User: The surface in question belongs to an Immunity protein 35 domain-containing protein from Actinomadura. The binder, a nanobody, covers a face that mixes greasy and aromatic side chains with an arginine and some exposed backbone. Both chains are numbered sequentially from their first residue.
Target sequence: MDRCAGPLRHDLQAHPLDRPEAWRRADAWYTRTTGGRPVLLSVESFDHGFIARPAIPPPEAPDHVLIIDRDTAALTLWPAYATDTLATQYGRYRRGEL
Starting nanobody, the first parent sequence: QVQLQESGGGLVQAGGSLRLSCAASGSISSIYAVGWYRQAPGKQRELVAHSIIGRTPYYADSVKGRFTISRDNAKNTVYLQMNSLKPEDTAVYYCNAMVRRGGPVVEEYWGQGTQVTVSS

Backbone model:
Amino acid sequence: MDRCAGPLRHDLQAHPLDRPEAWRRADAWYTRTTGGRPVLLSVESFDHGFIARPAIPPPEAPDHVLIIDRDTAALTLWPAYATDTLATQYGRYRRGEL
Amino acid sequence: QVQLQESGGGLVQAGGSLRLSCAASGSISSIYAVGWYRQAPGKQRELVAHSIIGRTPYYADSVKGRFTISRDNAKNTVYLQMNSLKPEDTAVYYCNAMVRRGGPVVEEYWGQGTQVTVSS
């Protein structure tokens, strides 16, 4: 059903996301968020996925970063914590503890 | 969980107006951002309008001046007022929202879509 209509959050994937695909999805999110203005991103891998950080935070999402789940492709926006903190907090979030 | 439900679609003659609604339900602390997307048969989904809290709304060039996004925070409902409709506006319209349920995390949700058909 969902593959014939619009996107769904839990769109199933045969394989985990890789870094280039995570970058493309983060870029698409920031592009639509800024209304087309490009945002230079760095993408860091961690156990549960990828953290996309803008080199210059856009005013549309100041002090935030994007996490893309490796397994589910879910997009979540987080305070721009350090990577260690994000990895810990995301693990808790995945377990339903946040 | 949070659910988004669109309504207000339908058939309208060119030059007419429709107002789409997107009602968000569930455990919601705040709505960080909302957007409307559309997809016509055989085309890629495109952004129509989005509103990020505290910022001026963005509109695609094809709808600027004709469409207006607004929200009623008391009802957790987002609207898209569509005026001067053209046959080219025919599409399924999807609501998208970035929502905070309680902690620091903002999550993305999509509605199921509502059909808008503009006849000549």
């Amino acid at each position: 059903m969902d593959r014939c209509a619009g996107p769904l959050r839990h769109d199933l994937q045969a394989h985990p996301l890789d870094r280039p695909e995570a970058w493309r999805r983060a870029d698409a999110w920031y592009t639509r968020t800024t209304g087309g203005r490009p945002v230079l991103l760095s993408v860091e891998s961690f156990d549960h996925g990828f953290i996309a950080r803008p080199a210059i935070p856009p005013p549309e999402a100041p002090d935030h970063v994007l996490i893309i789940d490796r397994d589910t492709a879910a997009l979540t926006l987080w305070p721009a914590y350090a990577t260690d903190t994000l990895a810990t907090q995301y693990g808790r979030y995945r377990r339903g503890e946040l | 969980q949070v659910q988004l439900q669109e309504s207000g679609g339908g058939l309208v003659q060119a030059g007419g107006s429709l107002r789409l609604s997107c009602a968000a339900s569930g455990s919601i602390s705040s709505i960080y951002a909302v957007g409307w997307y559309r997809q016509a048969p055989g085309k890629q989904r495109e952004l129509v309008a989005h509103s990020i809290i505290g910022r001026t709304p963005y509109y695609a060039d094809s709808v600027k001046g004709r469409f207006t996004i607004s929200r009623d925070n008391a009802k957790n409902t987002v609207y898209l007022q569509m005026n001067s409709l053209k046959p080219e506006d025919t599409a399924v319209y999807y609501c998208n929202a970035m929502v905070r349920r309680g902690g620091p995390v903002v999550e993305e949700y999509w509605g199921q879509g509502t059909q808008v058909t503009v006849s000549s």
How does the nanobody sit there?

Reply: Its third loop, CDR3, does much of the work. Val105 lies against the target's Thr76, Trp78 and Tyr93, Val106 pairs through its backbone with Leu77, Glu107 hydrogen-bonds to Tyr93, and Glu108 forms a salt bridge with Arg32. Met98 touches Trp29. From CDR1, Tyr32 reaches Glu60 and Leu77, while CDR2 covers Thr33, Gly35, Pro59 and Glu60. All of this is modelled: structures and binding changes alike are computed, and no measurement has confirmed them.

User: Trial 1 combines tyrosine 32 to phenylalanine, tyrosine 58 to glutamine and methionine 98 to phenylalanine. Does this variant bind the target less well than the parent sequence?

Reply: No, it is predicted to bind better, and it becomes the parent sequence. In CDR1, Phe32 keeps Leu77 but gives up a hydrogen bond to the backbone of Glu60. In CDR2, Gln58 still rests on Gly35, and in CDR3, Phe98 still meets Trp29. An aromatic ring facing Trp29 may help, but the three mutations come together, so none earns the credit alone.

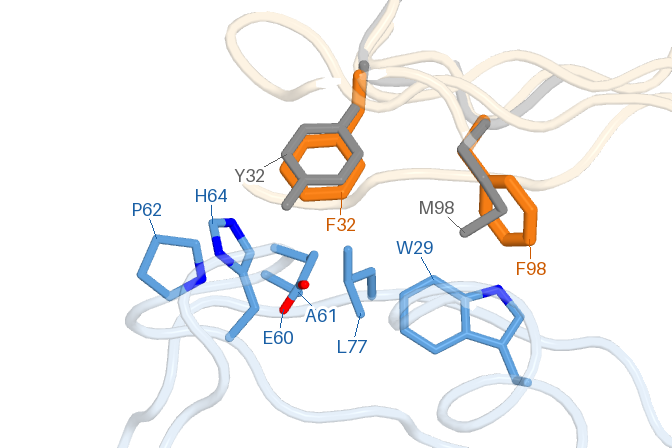
Tyrosine 32 to phenylalanine and methionine 98 to phenylalanine, with old side chains in gray, new ones in orange and target residues, including Trp29, Glu60 and Leu77, in blue. Each close-up shows one of several predicted models, with close polar atoms joined by dashes; the text goes by what most predictions agree on, which may be fewer bonds.

User: Trial 2 makes valine 105 to phenylalanine and glutamate 108 to glutamine, both in CDR3. Up, down, or flat: how is binding affected?

Reply: Down, by a large predicted margin, so the parent sequence stays. Val105 touches Thr76, Trp78 and Tyr93; Phe105 loses Thr76 and reaches the target's Leu98 instead. Residue 108 has only a faint contact with Leu75 before and after. Phenylalanine may be too bulky for valine's place, though the loss of Glu108's charge could also contribute.

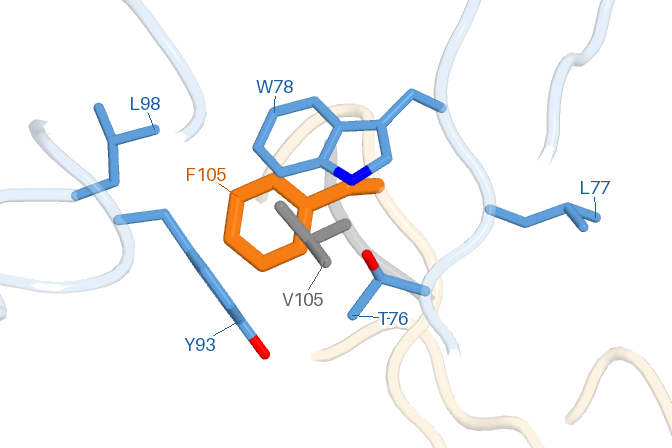
Valine 105 to phenylalanine, beside the target's Thr76, Trp78, Tyr93 and Leu98.

User: Trial 3 is a single mutation in CDR2, isoleucine 52 to valine. Do we lose affinity?

Reply: No, predicted affinity is about the same, and the parent sequence is kept. Ile52 sits against Thr33 and Glu60, and Val52 only grazes them. The two side chains are both greasy and differ little in size, which probably explains why so little changes.

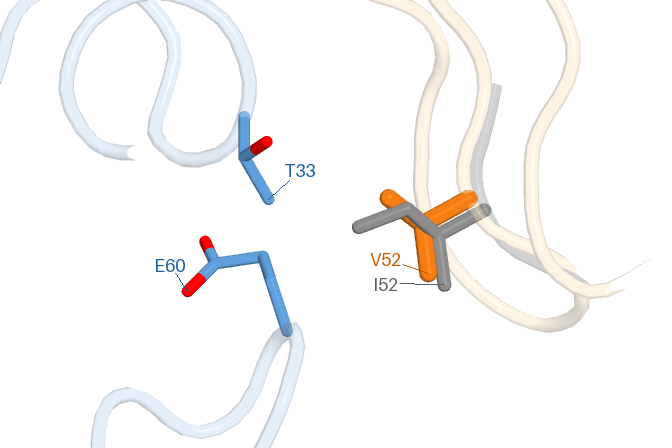
Isoleucine 52 to valine, near the target's Thr33 and Glu60.

User: Trial 4 changes three CDR3 residues: phenylalanine 98 to tryptophan, valine 105 to threonine and valine 106 to glutamine. Would this variant bind the target less well than the parent sequence?

Reply: Yes, far less well by prediction, and it is not carried forward. The parent has Phe98 on Trp29, Val105 on Thr76, Trp78 and Tyr93, and Val106 on Leu77. The variant has no reliably modelled position on the target, so its contacts cannot be compared. Replacing two greasy valines with polar side chains probably suits this largely nonpolar patch badly, but the trial cannot separate that from the tryptophan.

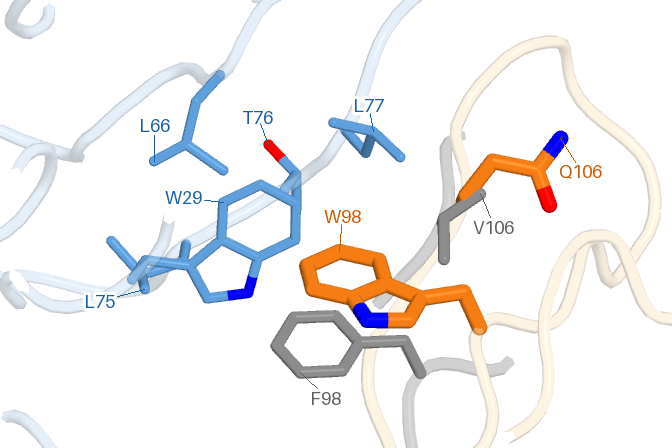
Phenylalanine 98 to tryptophan and valine 106 to glutamine, with the target's Trp29, Leu75 and Leu77 among the residues drawn.

User: Trial 5 pairs proline 104 to glutamine with valine 106 to phenylalanine, again in CDR3. Assuming this variant were built, would it beat the parent sequence at binding the target?

Reply: Most likely, yes: it is predicted to bind better and becomes the parent sequence. Gln104 stays on Pro79 and adds a hydrogen bond to Tyr81. Phe106 keeps Leu77, including the backbone pairing, and extends to His64. Elsewhere, Phe32 gains Pro62 and Arg55 gains a hydrogen bond to the backbone of Ala61. The larger ring and the polar glutamine both plausibly help, but their shares are unknown.

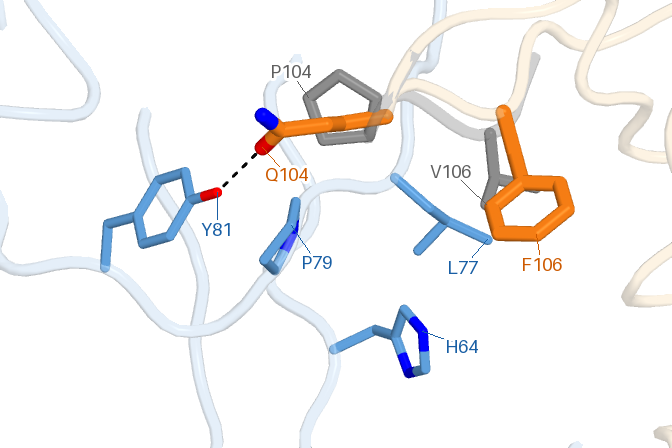
Valine 106 to phenylalanine and proline 104 to glutamine, beside the target's His64, Leu77, Pro79 and Tyr81.

User: Trial 6 changes only glutamate 108 to methionine. If the binder carried it, would its binding to the target get stronger?

Reply: No, it would weaken instead, and the predicted drop is large. The parent sequence stays. Glu108, near the end of CDR3, lies against Leu75, while the methionine variant has no dependable modelled pose. That one contact does not explain the loss, since methionine is greasy too. The missing negative charge is a possible cause.

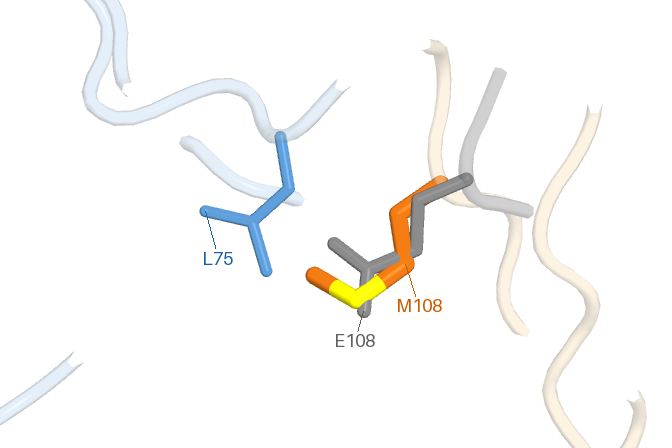
Glutamate 108 to methionine, with the variant laid onto the earlier design's pose near the target's Leu75.

User: Trial 7 joins arginine 55 to methionine in CDR2 with phenylalanine 98 to tryptophan in CDR3. Does this variant bind the target less well than the parent sequence?

Reply: Yes, far less well in the prediction, so it is dropped. Arg55 touches Glu60 and hydrogen-bonds to the backbones of Glu60 and Ala61; Met55 has only a slight contact with Thr85. Phe98 covers Trp29, Leu75 and Leu77, whereas Trp98 lands on Asp63, His64 and Pro79 in a different overall pose. Methionine cannot replace arginine's charged hydrogen bonding, a likely part of the loss, but the mutations are not separated.

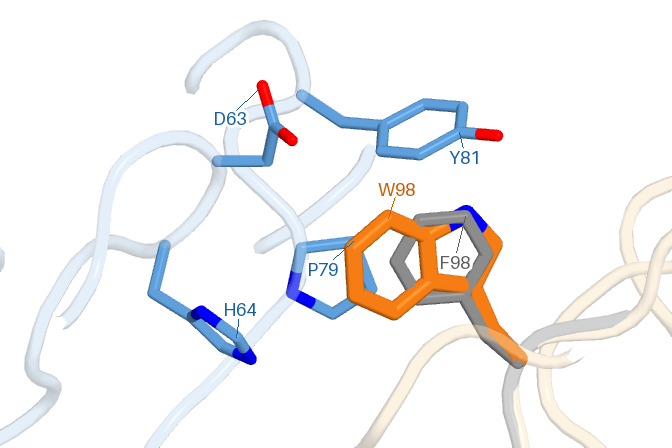
Phenylalanine 98 to tryptophan, with the old binder laid onto the new pose near the target's Asp63, His64 and Pro79.

User: Trial 8 is glutamate 107 to methionine in CDR3, alone. Up, down, or flat?

Reply: Down, and far down by prediction; the parent sequence remains. Glu107 both touches Tyr93 and hydrogen-bonds to it. Met107 still touches Tyr93 and adds Thr76, but the hydrogen bond is gone, and neighboring Val105 loses Tyr93 as well. With no other mutation present, the likely reason is that methionine's greasy side chain cannot supply that polar interaction.

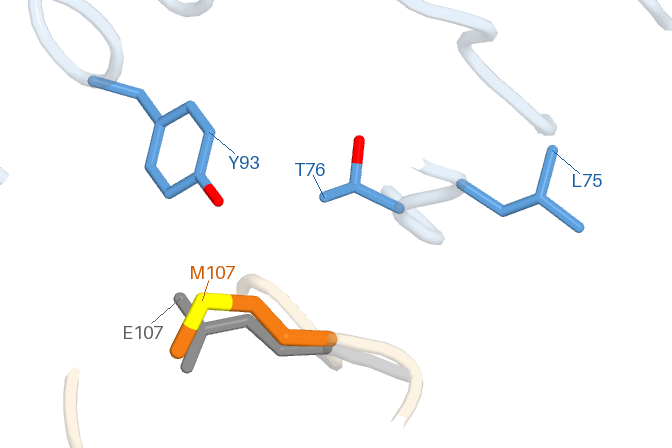
Glutamate 107 to methionine, beside the target's Leu75, Thr76 and Tyr93.

User: Trial 9 brings phenylalanine 32 to tyrosine, phenylalanine 98 to isoleucine and phenylalanine 106 to alanine. Do we lose affinity?

Reply: Yes, predicted affinity falls heavily, and the parent sequence stays. Tyr32 keeps His64 and Leu77 but not Pro62. Ile98 keeps Trp29 and Leu77 but not Leu75. Ala106 retains only the backbone pairing with Leu77. The pose shifts too, and framework Tyr37 loses its hydrogen bond to Arg32. Two rings giving way to smaller side chains probably leave less greasy contact, but the trial cannot rank the three mutations.

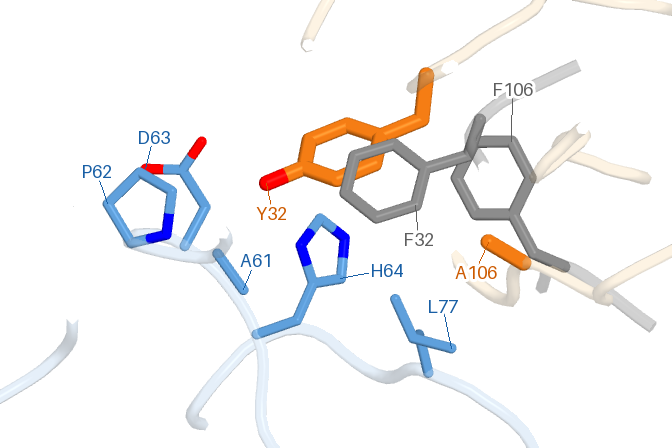
Phenylalanine 32 to tyrosine and phenylalanine 106 to alanine, near the target's Pro62, His64 and Leu77.

User: Trial 10 tests phenylalanine 98 to isoleucine alone. Would it bind the target less well than the parent sequence?

Reply: Yes, it is predicted to bind less well, a plain loss, and it is not kept. Phe98 spans Trp29, Leu75 and Leu77, while Ile98 holds only Trp29. The pose moves: Phe32 trades Pro62 and His64 for Ala61, and Glu108 gains a salt bridge with Arg32. That gain does not rescue binding. Isoleucine is greasy but smaller and not aromatic, so it probably fills this spot less well.

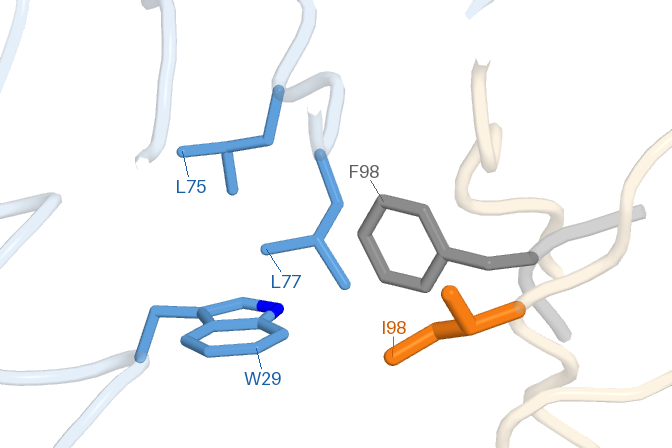
Phenylalanine 98 to isoleucine, beside the target's Trp29, Leu75 and Leu77.

User: Trial 11 combines glutamine 58 to tyrosine, phenylalanine 98 to leucine and phenylalanine 106 to alanine. Assuming it were built, would it beat the parent sequence?

Reply: Probably not; it is predicted to fall far short, and the parent sequence stands. Gln58 rests on Thr34 and Gly35, but Tyr58 has no steady contact. Leu98 keeps Trp29 and loses both leucines, and Ala106 has only its backbone pairing with Leu77. The pose shifts, costing Tyr37 its hydrogen bond to Arg32. Lost greasy bulk at 98 and 106 is a reasonable suspect, with the shares unresolved.

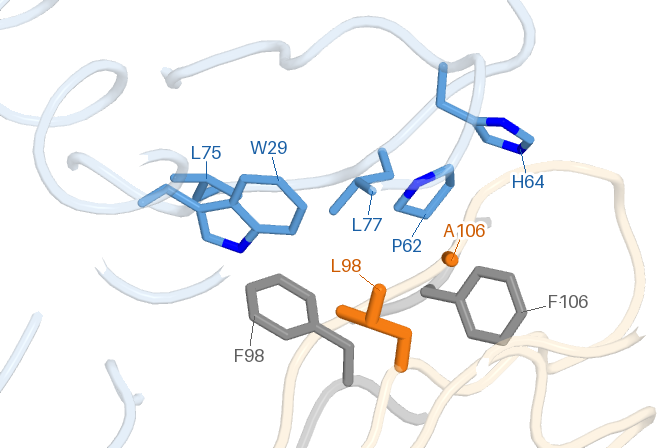
Phenylalanine 98 to leucine and phenylalanine 106 to alanine, with the target's Trp29, His64, Leu75 and Leu77 among the residues drawn.

User: Trial 12 makes valine 105 to asparagine and phenylalanine 106 to valine. If the binder carried both, would its binding get stronger?

Reply: No, it would weaken a great deal, according to the prediction, so the parent sequence is unchanged. Asn105 keeps Trp78 and Tyr93 but loses Thr76. Val106 keeps Leu77 and loses His64. Arg55 also drops its hydrogen bond to the backbone of Ala61 as the pose shifts. Polar asparagine is probably a poor match for the aromatic pair, though the smaller side chain at 106 may share the blame.

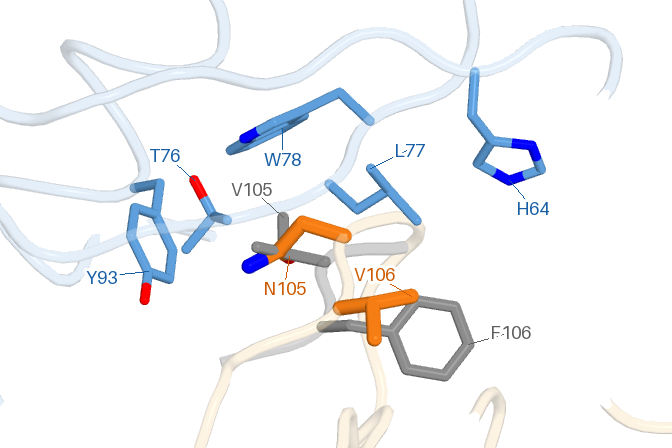
Valine 105 to asparagine and phenylalanine 106 to valine, beside the target's His64, Leu77, Trp78 and Tyr93.

User: Trial 13 has isoleucine 52 to proline, phenylalanine 98 to methionine and phenylalanine 106 to leucine. Does it bind the target less well than the parent sequence?

Reply: Yes, far less well by prediction, and it is set aside. Pro52 swaps Thr33 and Pro62 for Glu60. Met98 keeps only Trp29, and Leu106 keeps Leu77 but not His64. In the shifted pose, Phe32 loses Pro62, His64 and Leu77, while Glu108 gains a salt bridge with Arg32. Losing two aromatic rings is a plausible reason, but proline's rigidity may matter as well.

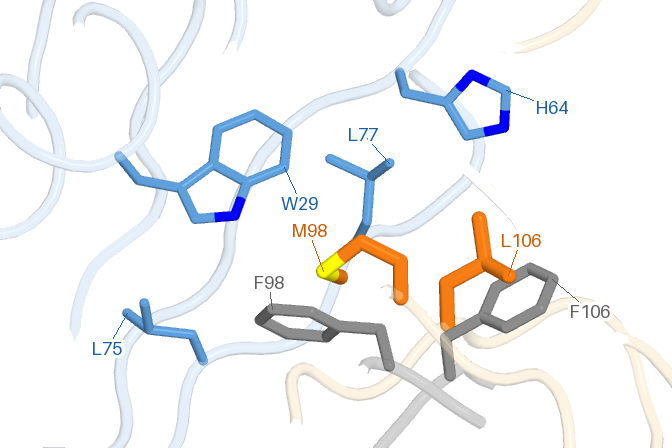
Phenylalanine 106 to leucine and phenylalanine 98 to methionine, beside the target's Trp29, His64, Leu75 and Leu77.

User: Trial 14 is phenylalanine 32 to tyrosine on its own. Up, down, or flat?

Reply: Up: binding is predicted to improve, and this becomes the parent sequence. Tyr32 keeps all of Phe32's contacts, with Pro62, His64 and Leu77, and adds hydrogen bonds to Asp63, to both its backbone and its side chain. The added hydroxyl probably accounts for the gain, since it brings polar contacts while the ring stays.

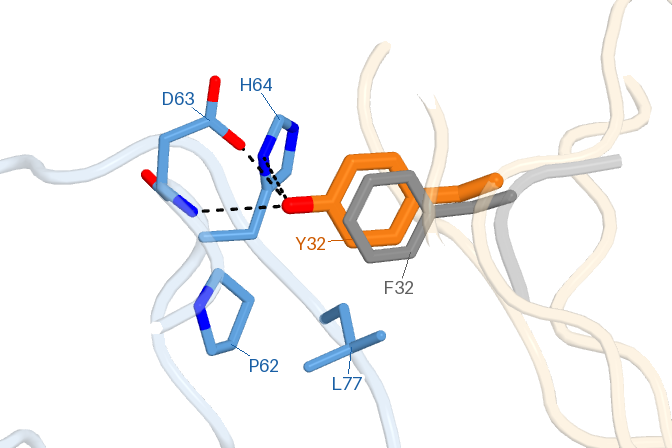
Phenylalanine 32 to tyrosine, beside the target's Pro62, Asp63, His64 and Leu77.

User: Trial 15 changes tyrosine 32 to glycine, histidine 50 to methionine and valine 105 to leucine. Do we lose affinity?

Reply: No, affinity is predicted to hold at about the same level, and the parent sequence is retained. Gly32 has no steady contact, so everything Tyr32 contributes disappears, and Arg55 loses its contacts with Glu60 and Ala61. Met50 keeps Thr33 and adds Arg32, while Leu105 keeps Thr76, Trp78 and Tyr93. The greasy replacements at 50 and 105 may offset the loss at 32, but the contacts do not settle it.

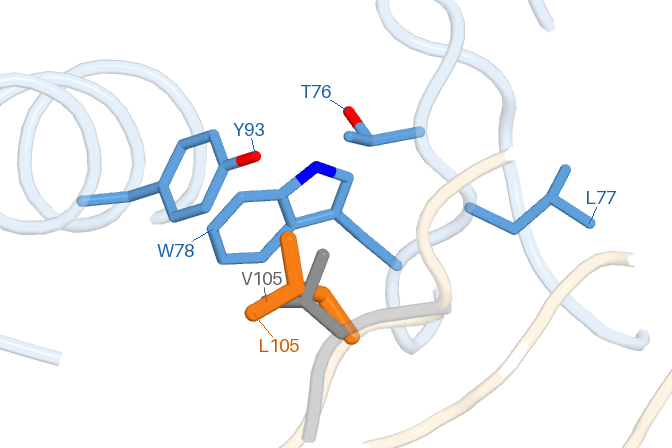
Valine 105 to leucine, beside the target's Thr76, Leu77, Trp78 and Tyr93.

User: Trial 16 pairs phenylalanine 106 to tyrosine with glutamate 108 to aspartate. Would this variant bind the target less well than the parent sequence?

Reply: Yes, far less well in the prediction, so it is not adopted. Tyr106 still meets His64 and Leu77, and Asp108 still touches Leu75. The visible losses are at Tyr32, which gives up Pro62 and both hydrogen bonds to Asp63. Aspartate keeps the charge but is shorter, which may matter; the contacts do not say which mutation is responsible.

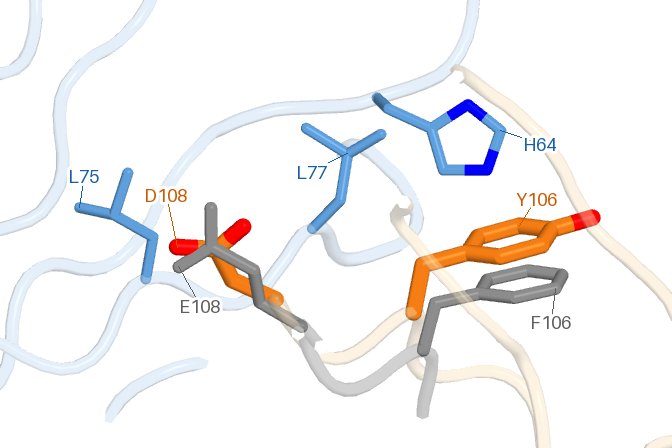
Phenylalanine 106 to tyrosine and glutamate 108 to aspartate, beside the target's His64, Leu75 and Leu77.

User: Which sequence is the overall best, and what does this target want from a binder?

Reply: The best is the parent sequence set in trial 14, predicted to bind far better than the starting nanobody. It carries tyrosine 58 to glutamine, methionine 98 to phenylalanine, proline 104 to glutamine and valine 106 to phenylalanine, with tyrosine back at 32.
Final sequence: QVQLQESGGGLVQAGGSLRLSCAASGSISSIYAVGWYRQAPGKQRELVAHSIIGRTPQYADSVKGRFTISRDNAKNTVYLQMNSLKPEDTAVYYCNAFVRRGGQVFEEYWGQGTQVTVSS

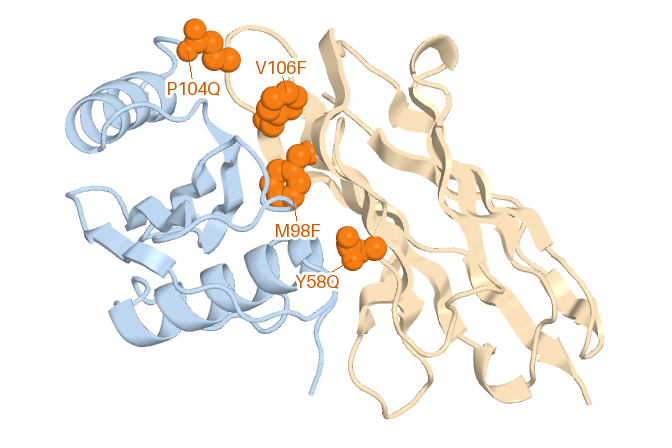
The whole final complex, with the target in pale blue, the binder in pale orange and the side chains that differ from the start as orange spheres.

User: And the lessons, position by position?

Reply: The predictions favor a CDR3 that is greasy in some places and acidic in others. Position 98 wants phenylalanine against Trp29, Leu75 and Leu77: isoleucine alone is worse, and tryptophan, leucine and methionine appear only in losing combinations. Position 106 seems to want phenylalanine near His64 and Leu77, though no trial isolates it. Position 105 suits valine, perhaps leucine; phenylalanine, threonine and asparagine all sit in weaker variants. Glu107 is best kept for Tyr93, and Glu108 is best kept too, although its contacts do not fully show why.

Around CDR3, tyrosine at 32 beats phenylalanine by reaching Asp63, yet trial 15 suggests its loss can be offset. Arg55 looks useful for the exposed backbone at Glu60 and Ala61, and Gln104 for Tyr81, but neither is tested alone. Position 52 accepts valine as readily as isoleucine. The main things to avoid are a greasy swap for either CDR3 glutamate and, more tentatively, polar side chains at 105 or shrunken ones at 106.